Side-chain recognition between a minibinder and dihydroneopterin aldolase

The starting design, a helical minibinder of 92 residues, sat with its third helix against a helix of the target, bacterial 7,8-dihydroneopterin aldolase. All complexes described here were computed, and the binding outcomes drawn from them are predictions, not measurements.

Target sequence: MDSIRINDLKIPARHGVYDFEKSKDGIFEIDLELFCNLKGAGISDRLGDTLDYQEIISFTIEEFTKKRYKLVEAVAESVCRRLLKEFQIEKVVIRVRKPHAPIKADFKNVEVELTRVKK

Starting design: DKLAREVFEMARETAREVVENGVSEKAKRLYKRLSKLRELYKRQAGKLGIHDETFVAIMSHYARIKYAIEEPEPDTIEEWREVLEEVEALLQ

A model of the two together, with the target as the first chain:
């Protein structure tokens, strides 16, 4: 199945349970994979035949930031469910990379990945 | 960008009204005007392919205002003060 990928969308937000997360923004990094049929748009060359990725970006920013969540899994779930409801998408994969967790270990980041399919 | 500043100024005015007087009829009118300005900004940014930090800030602050007005929860006053403070900082 064809897909559109939006890679490394950077969104300031305050998700989490730690005090520093409540007082100032961290930079969350989001990847989206939007599975849909792109053959029609590829043949027609018409903007109306493809997903409006500019609208999806603005929608995702708004859903990600409209309220604070304790868990990254929760905000990721909300984004996926709303994207499937509002757009012509058969399946969505979201990856959310949380800014530096207060864990004393040597690692680059923690990333949560969800996959949701239109019912 | 002049339109971006207009959106932030309208957001500030809307948040200030809610902090002072709650979700009044004036706050709802300000929110409607903010919504129109944000749509205009979004279309302009979309035509230019602009999704920078200003774009993200506008979408995020608008979403917080919209959510608070359309789906109010018992302890929303503190969130309104946060929005006002953040928008004030951006306009400095």
């Amino acid at each position: 199945m064809d897909s559109i990928r939006i890679n490394d969308l950077k969104i300031p937000a305050r998700h989490g349970v730690y005090d520093f997360e409540k007082s100032k923004d961290g930079i969350f990094e989001i990847d989206l994979e939007l599975f849909c049929n792109l053959k029609g748009a590829g043949i027609s060359d018409r903007l109306g035949d493809t997903l409006d990725y500019q609208e999806i970006i603005s929608f995702t920013i708004e859903e990600f930031t409209k309220k604070r969540y304790k868990l990254v899994e929760a905000v990721a779930e909300s984004v996926c469910r709303r994207l499937l409801k509002e757009f012509q998408i058969e399946k969505v994969v979201i990856r959310v990379r949380k800014p530096h967790a207060p864990i004393k270990a040597d690692f680059k980041n923690v990333e949560v990945e969800l996959t949701r399919v239109k019912k | 960008d002049k339109l971006a500043r207009e959106v932030f100024e309208m957001a500030r005015e809307t948040a200030r009204e809610v902090v002072e007087n709650g979700v009044s009829e004036k706050a709802k009118r300000l929110y409607k005007r903010l919504s129109k300005l944000r749509e205009l900004y979004k279309r302009q940014a979309g035509k230019l392919g602009i999704h920078d930090e200003t774009f993200v800030a506008i979408m995020s602050h608008y979403a917080r205002i919209k959510y608070a007005i359309e789906e109010p929860e018992p302890d929303t006053i503190e969130e309104w003060r946060e929005v006002l403070e953040e928008v004030e900082a951006l306009l400095q």

Residues below belong to the binder unless labelled as the target's. At the centre, Phe55, Val56 and Met59 gathered around target Ile61. Around them, Arg38, Lys42 and Glu86 formed salt bridges with target Glu62, Glu55 and Arg14, respectively. Each candidate was made from the current lead, initially this design, and compared with it.

The first candidate was p.Ser60Asp + p.Glu82Pro. Ser60 rested against target Thr65, while Glu82 grazed target Arg14 and Arg68. With this pair introduced, the predicted verdict was severe impairment. No reliable pose emerged. A carboxylate crowded against the target or a proline disrupting the fourth helix could have been responsible.

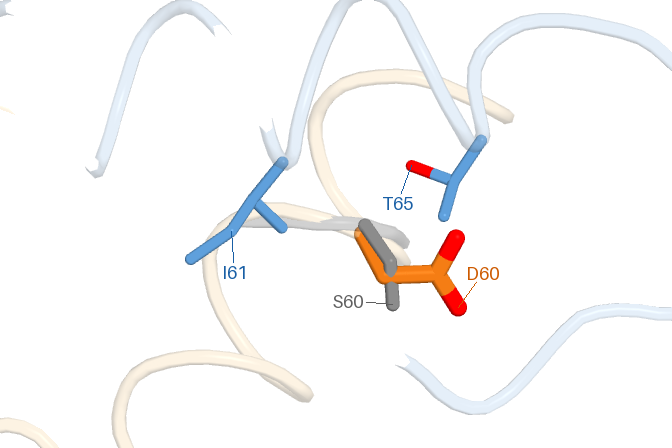
The p.Ser60Asp substitution overlaid on the earlier pose near target Ile61 and Thr65, with the old side chain gray, the new orange and target residues blue. These views use one predicted model apiece and draw its polar contacts as dashes; only those that persist from model to model count as bonds in the text.

In p.Arg38Tyr + p.Tyr62Asn, both original residues met target Glu62, one by charge and one by packing. What the pair did, basically, was sharply reduce predicted binding. The binder could not be placed with confidence, perhaps because that glutamate lost both partners at once.

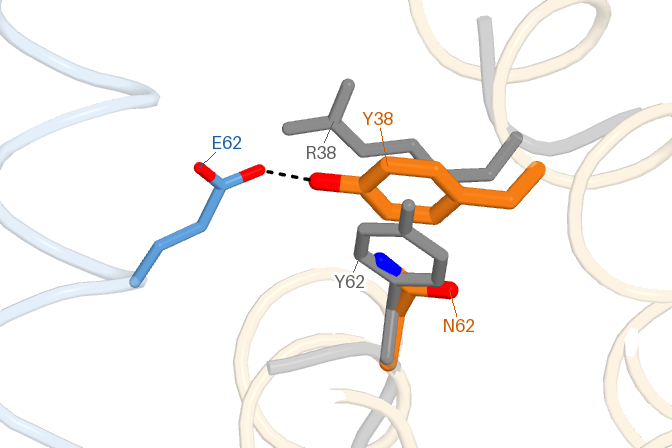
The p.Arg38Tyr + p.Tyr62Asn pair beside target Glu62.

Next, p.Lys42Tyr + p.Met59Asp replaced the lysine paired with target Glu55 and the methionine lying across target Ser58, Ile61 and Glu62. Computed affinity afterwards was greatly reduced. No convincing pose remained; aspartate probably suited neither the hydrophobic isoleucine nor the like-charged glutamate.

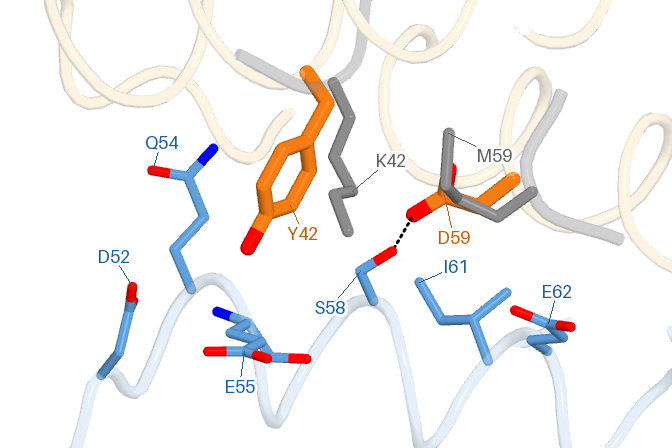
The p.Lys42Tyr + p.Met59Asp pair near target Glu55, Ser58, Ile61 and Glu62.

Before p.Gly46Asn + p.Tyr67His, Gly46 made a backbone hydrogen bond to target Gln54, and Tyr67 leaned on target Lys66 and Lys67. In a word, the prediction was better, and this became the current lead. Asn46 kept the bond and added packing against target Gln54, while His67 retained both lysine contacts. The added packing may explain the gain, although neither substitution was tested alone.

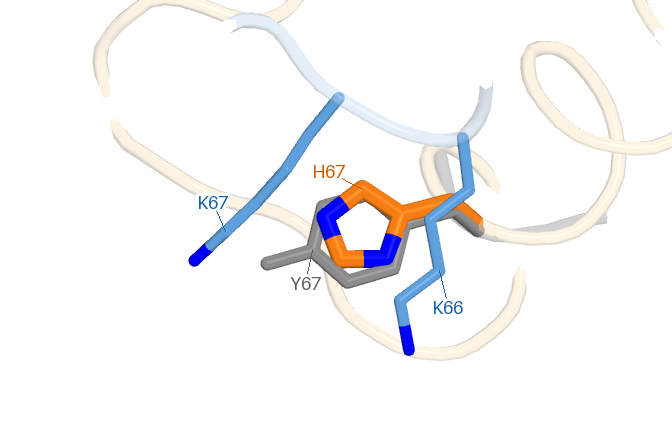
The p.Tyr67His substitution beside target Lys66 and Lys67.

The pair p.Met59Phe + p.Ser60His altered neighbours that together covered target Ser58, Ile61, Glu62 and Thr65. The modelled complex suggested much looser binding. Those contacts persisted and His60 reached target Pro12, but Arg64 left target Lys66 and approached the like-charged target Arg14. The two rings may have been too bulky for a close fit.

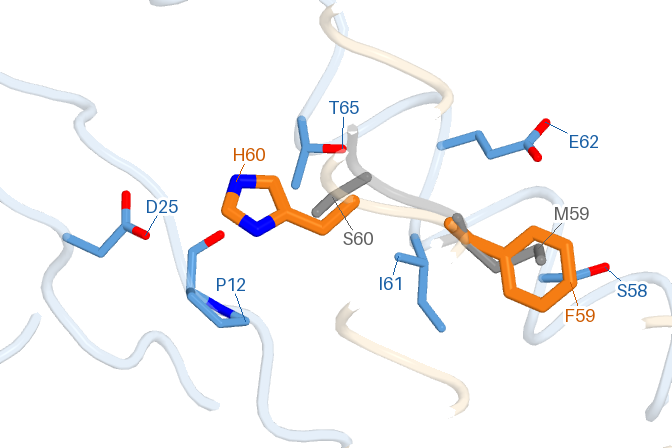
The p.Met59Phe + p.Ser60His pair near target Pro12, Ile61, Glu62 and Thr65.

In p.Tyr31Leu + p.His51Tyr, Tyr31 had no steady target contact, and the loop residue His51 touched target Gln54. The computed verdict was improvement, and both substitutions were carried forward. Tyr51 hydrogen-bonded to target Gln54 and lay against target Ile57, and Tyr62 regained contact with target Glu62. Leu31 remained uninvolved, making the larger loop ring the likelier cause.

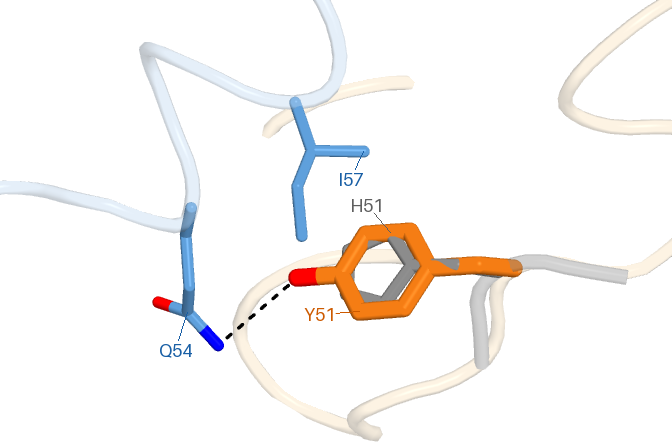
The p.His51Tyr substitution beside target Gln54 and Ile57.

The candidate p.Lys42Leu + p.Asn46Leu changed the partners of target Glu55 and Gln54, respectively. Its effect was to cut predicted binding steeply. Leu46 preserved the asparagine's contacts, but Leu42 only brushed target Ser58, which Met59 no longer touched. Loss of the salt bridge to target Glu55 was a plausible cause.

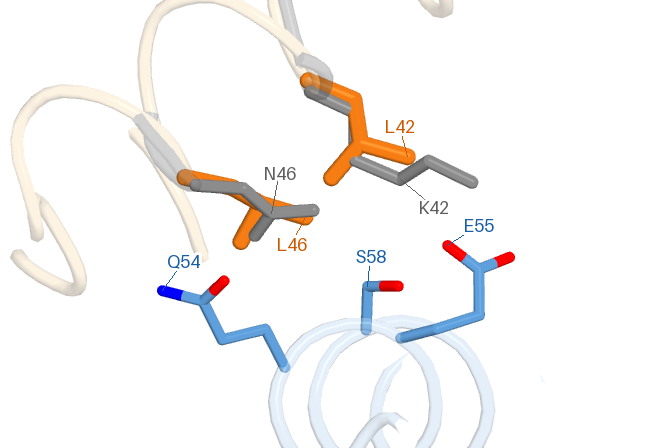
The p.Lys42Leu + p.Asn46Leu pair near target Gln54, Glu55 and Ser58.

With p.Tyr51Phe + p.Trp80Met, the ring hydrogen-bonded to target Gln54 changed alongside a tryptophan lacking steady target contact. Expected affinity improved, and this became the current lead. Phe51 packed against target Gln54 and Ile57, while Met80 stayed out of the interface. The hydroxyl thus appeared dispensable, although an indirect contribution from Met80 could not be excluded.

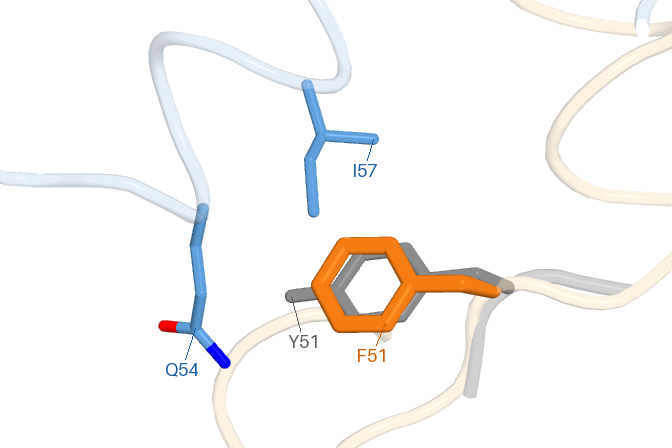
The p.Tyr51Phe substitution beside target Gln54 and Ile57.

Before p.Arg64Gln + p.His67Gln, Arg64 touched target Lys66 and lay near target Arg68, while His67 spanned target Lys66 and Lys67. The prediction, in short, was worse. Both glutamines touched only target Lys66. Losing the ring's reach to the second lysine may have outweighed any relief of repulsion between the arginines.

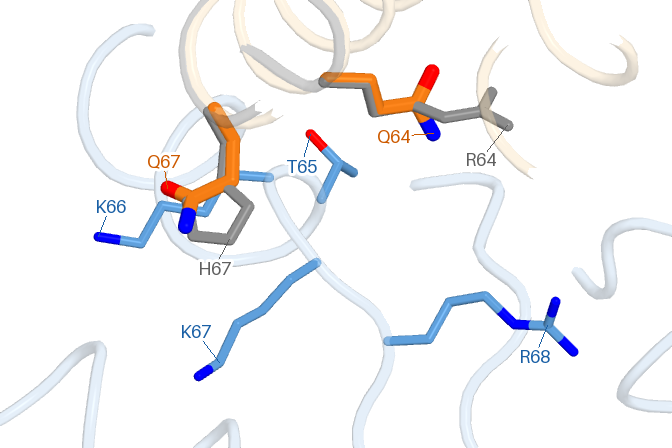
The p.Arg64Gln + p.His67Gln pair near target Lys66, Lys67 and Arg68.

Next, p.Phe55Leu + p.Arg64Tyr replaced the ring on target Ser58 and Ile61 and the arginine on target Lys66. Modelling suggested far looser binding. It yielded no dependable pose, so the cause was uncertain, but leucine may have underfilled the hydrophobic centre.

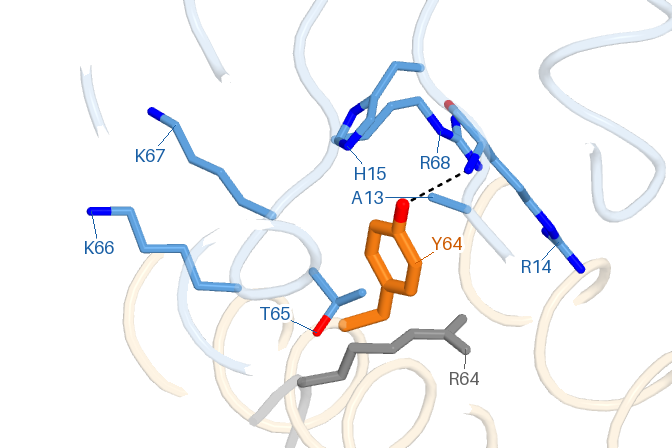
The p.Arg64Tyr substitution near target Arg14, Thr65, Lys66 and Arg68.

In p.Met59Arg + p.Glu86Tyr, the methionine spanning target Ser58, Ile61 and Glu62 changed together with the glutamate paired with target Arg14. The predicted verdict was impairment. Arg59 formed a salt bridge with target Glu62, and Tyr86 hydrogen-bonded to target Asp25. These apparently did not repay the loss of the original bridge and of packing on target Ser58 from positions 55 and 59.

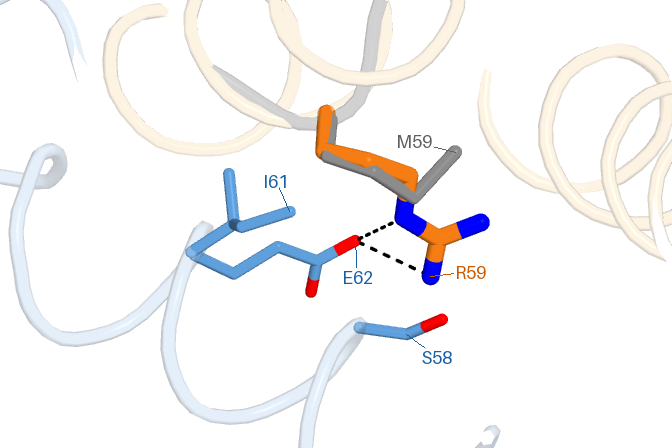
The p.Met59Arg substitution beside target Ser58, Ile61 and Glu62.

The pair p.Met59Tyr + p.Ser60Thr changed that same methionine and the serine, which by now hydrogen-bonded to target Thr65. What it did was greatly weaken computed binding. Tyr59 kept the methionine's partners, but Thr60 lost the hydrogen bond, and Val56 shifted from target Ile11 to target Pro12. Added bulk may have nudged the helix out of position.

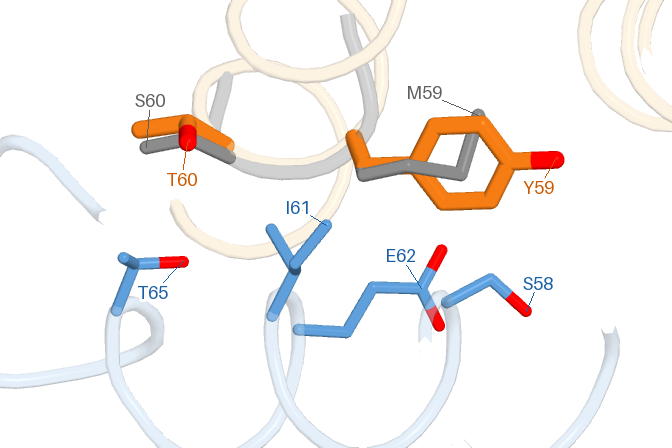
The p.Met59Tyr + p.Ser60Thr pair near target Ser58, Ile61, Glu62 and Thr65.

The candidate p.Asn46Leu + p.Arg64Met altered residues touching target Gln54 and Lys66, respectively. Predicted affinity was essentially unchanged, and the current lead stood. Both new residues kept those contacts, although some packing by Val56 and Met59 lapsed, as did a salt bridge from Glu79 to target Arg68. Tolerance of Leu46 here pointed to p.Lys42Leu as the costly member of the earlier leucine pair.

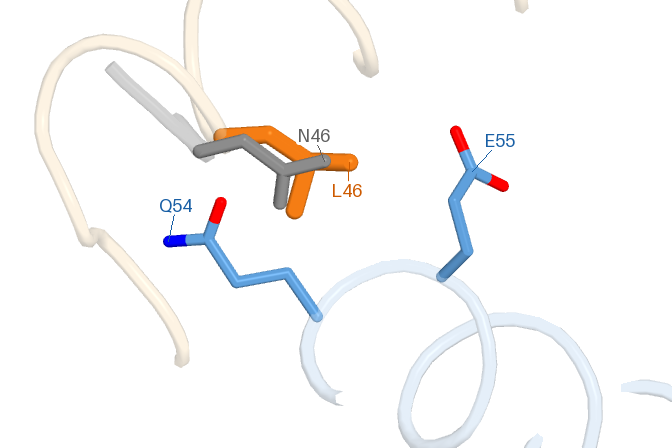
The p.Asn46Leu substitution beside target Gln54 and Glu55.

Before p.Ser60Gly + p.Ala63Leu, Ser60 bonded to target Thr65, and Ala63 nestled against target Glu62 and Lys66. Summed up, the prediction was far worse. No trustworthy placement was found. Glycine removes the hydroxyl and tends to destabilize helices, while leucine may not have fitted the alanine's space.

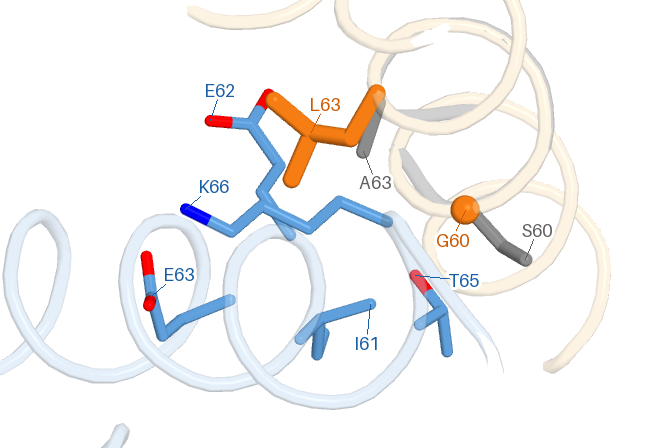
The p.Ser60Gly + p.Ala63Leu pair overlaid on the earlier pose near target Glu62, Thr65 and Lys66.

In p.His67Tyr + p.Ile77Lys, the histidine lay on target Lys66 and Lys67, and the isoleucine had no steady target partner. The modelled complex suggested no real change in binding, so the current lead was retained. Tyr67 touched both lysines, and Lys77 made no lasting contact. Either ring seemed adequate, hinting that Asn46 lay behind the gain from p.Gly46Asn + p.Tyr67His.

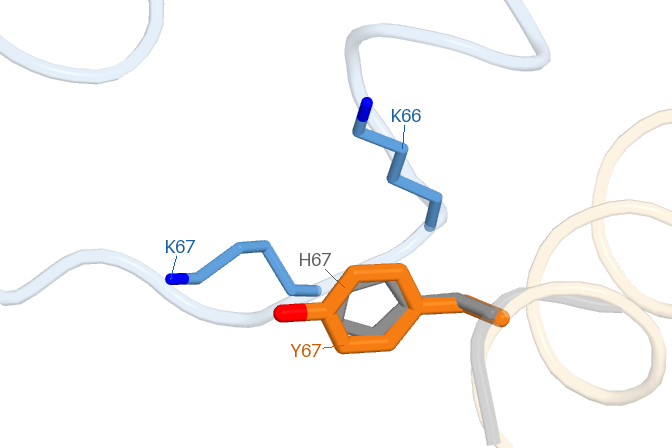
The p.His67Tyr substitution beside target Lys66 and Lys67.

The pair p.Lys42Tyr + p.Glu86Leu replaced the salt-bridge partners of target Glu55 and Arg14. Once it was introduced, the computed verdict was impairment. Tyr42 touched target Ser58 and hydrogen-bonded to the backbone of target Glu55, Asn46 gained a hydrogen bond to target Gln54, and Leu86 had no steady contact. The new bonds were probably poor compensation for the charge pairs.

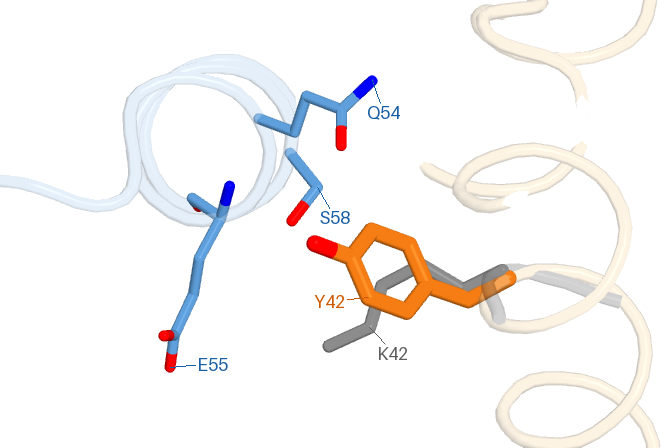
The p.Lys42Tyr substitution beside target Gln54, Glu55 and Ser58.

Next, p.Arg64Glu + p.Glu73Trp changed the arginine on target Lys66 and a loop glutamate paired with target Lys67. Its effect was a large fall in predicted binding. No pose was secure enough to explain why. Glutamate might have seemed suited to this basic patch, so the lost loop bridge or the bulky tryptophan may have been at fault.

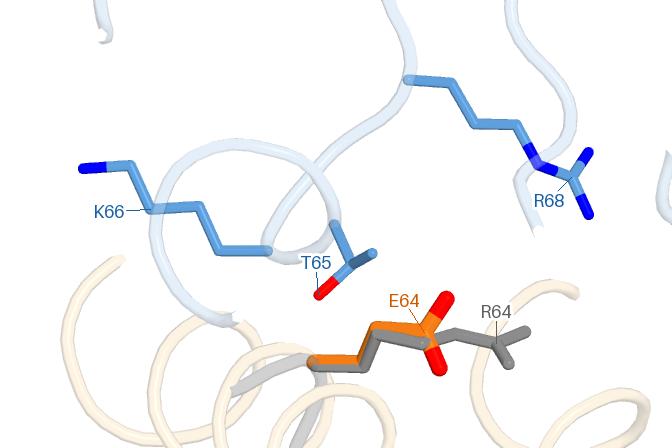
The p.Arg64Glu substitution overlaid on the earlier pose near target Thr65, Lys66 and Arg68.

In p.Asn46Asp + p.Phe55Met, the asparagine engaged target Gln54, and the phenylalanine covered target Ser58 and Ile61. Expected affinity afterwards was reduced. Asp46 kept its contacts, but Met55 merely skimmed target Ser58, and Val56 lost target Ile11. Thinner central packing was the likelier explanation, though the new charge could have contributed.

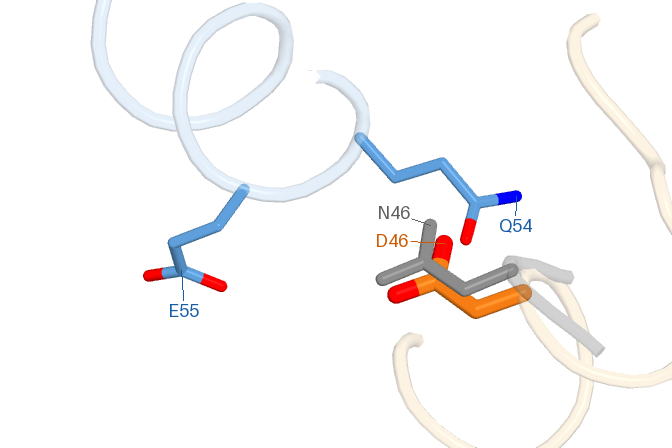
The p.Asn46Asp substitution beside target Gln54 and Glu55.

The best design overall carried p.Tyr31Leu + p.Gly46Asn + p.His51Phe + p.Tyr67His + p.Trp80Met. It was predicted to bind far better than the start, with a confidently modelled interface.

Final design: DKLAREVFEMARETAREVVENGVSEKAKRLLKRLSKLRELYKRQANKLGIFDETFVAIMSHYARIKHAIEEPEPDTIEEMREVLEEVEALLQ

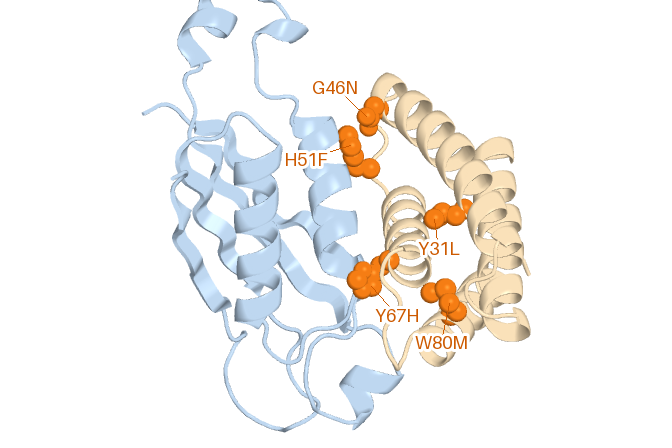
The final complex, with the target pale blue, the binder pale orange and side chains differing from the start as orange spheres.

The predictions favored a closely fitted hydrophobic centre on target Ile61, made of aromatic Phe55, Val56 and flexible Met59, followed by small residues: Ser60 for bonding to target Thr65, and Ala63. At the edges they favored phenylalanine at 51 against target Gln54 and Ile57, asparagine or leucine at 46, and histidine or tyrosine at 67 across target Lys66 and Lys67. Complementary charges framed the preferred interface, with Arg38 and Lys42 facing target Glu62 and Glu55, and Glu73, Glu79, Glu82 and Glu86 facing the patch of target Lys67, Arg68 and Arg14. Because substitutions came in pairs, these individual preferences remain inferences. The predictions argued against rings or charges at 59, replacing Ser60 or Phe55, enlarging Ala63, placing proline within a helix, and trading salt-bridging side chains for neutral ones.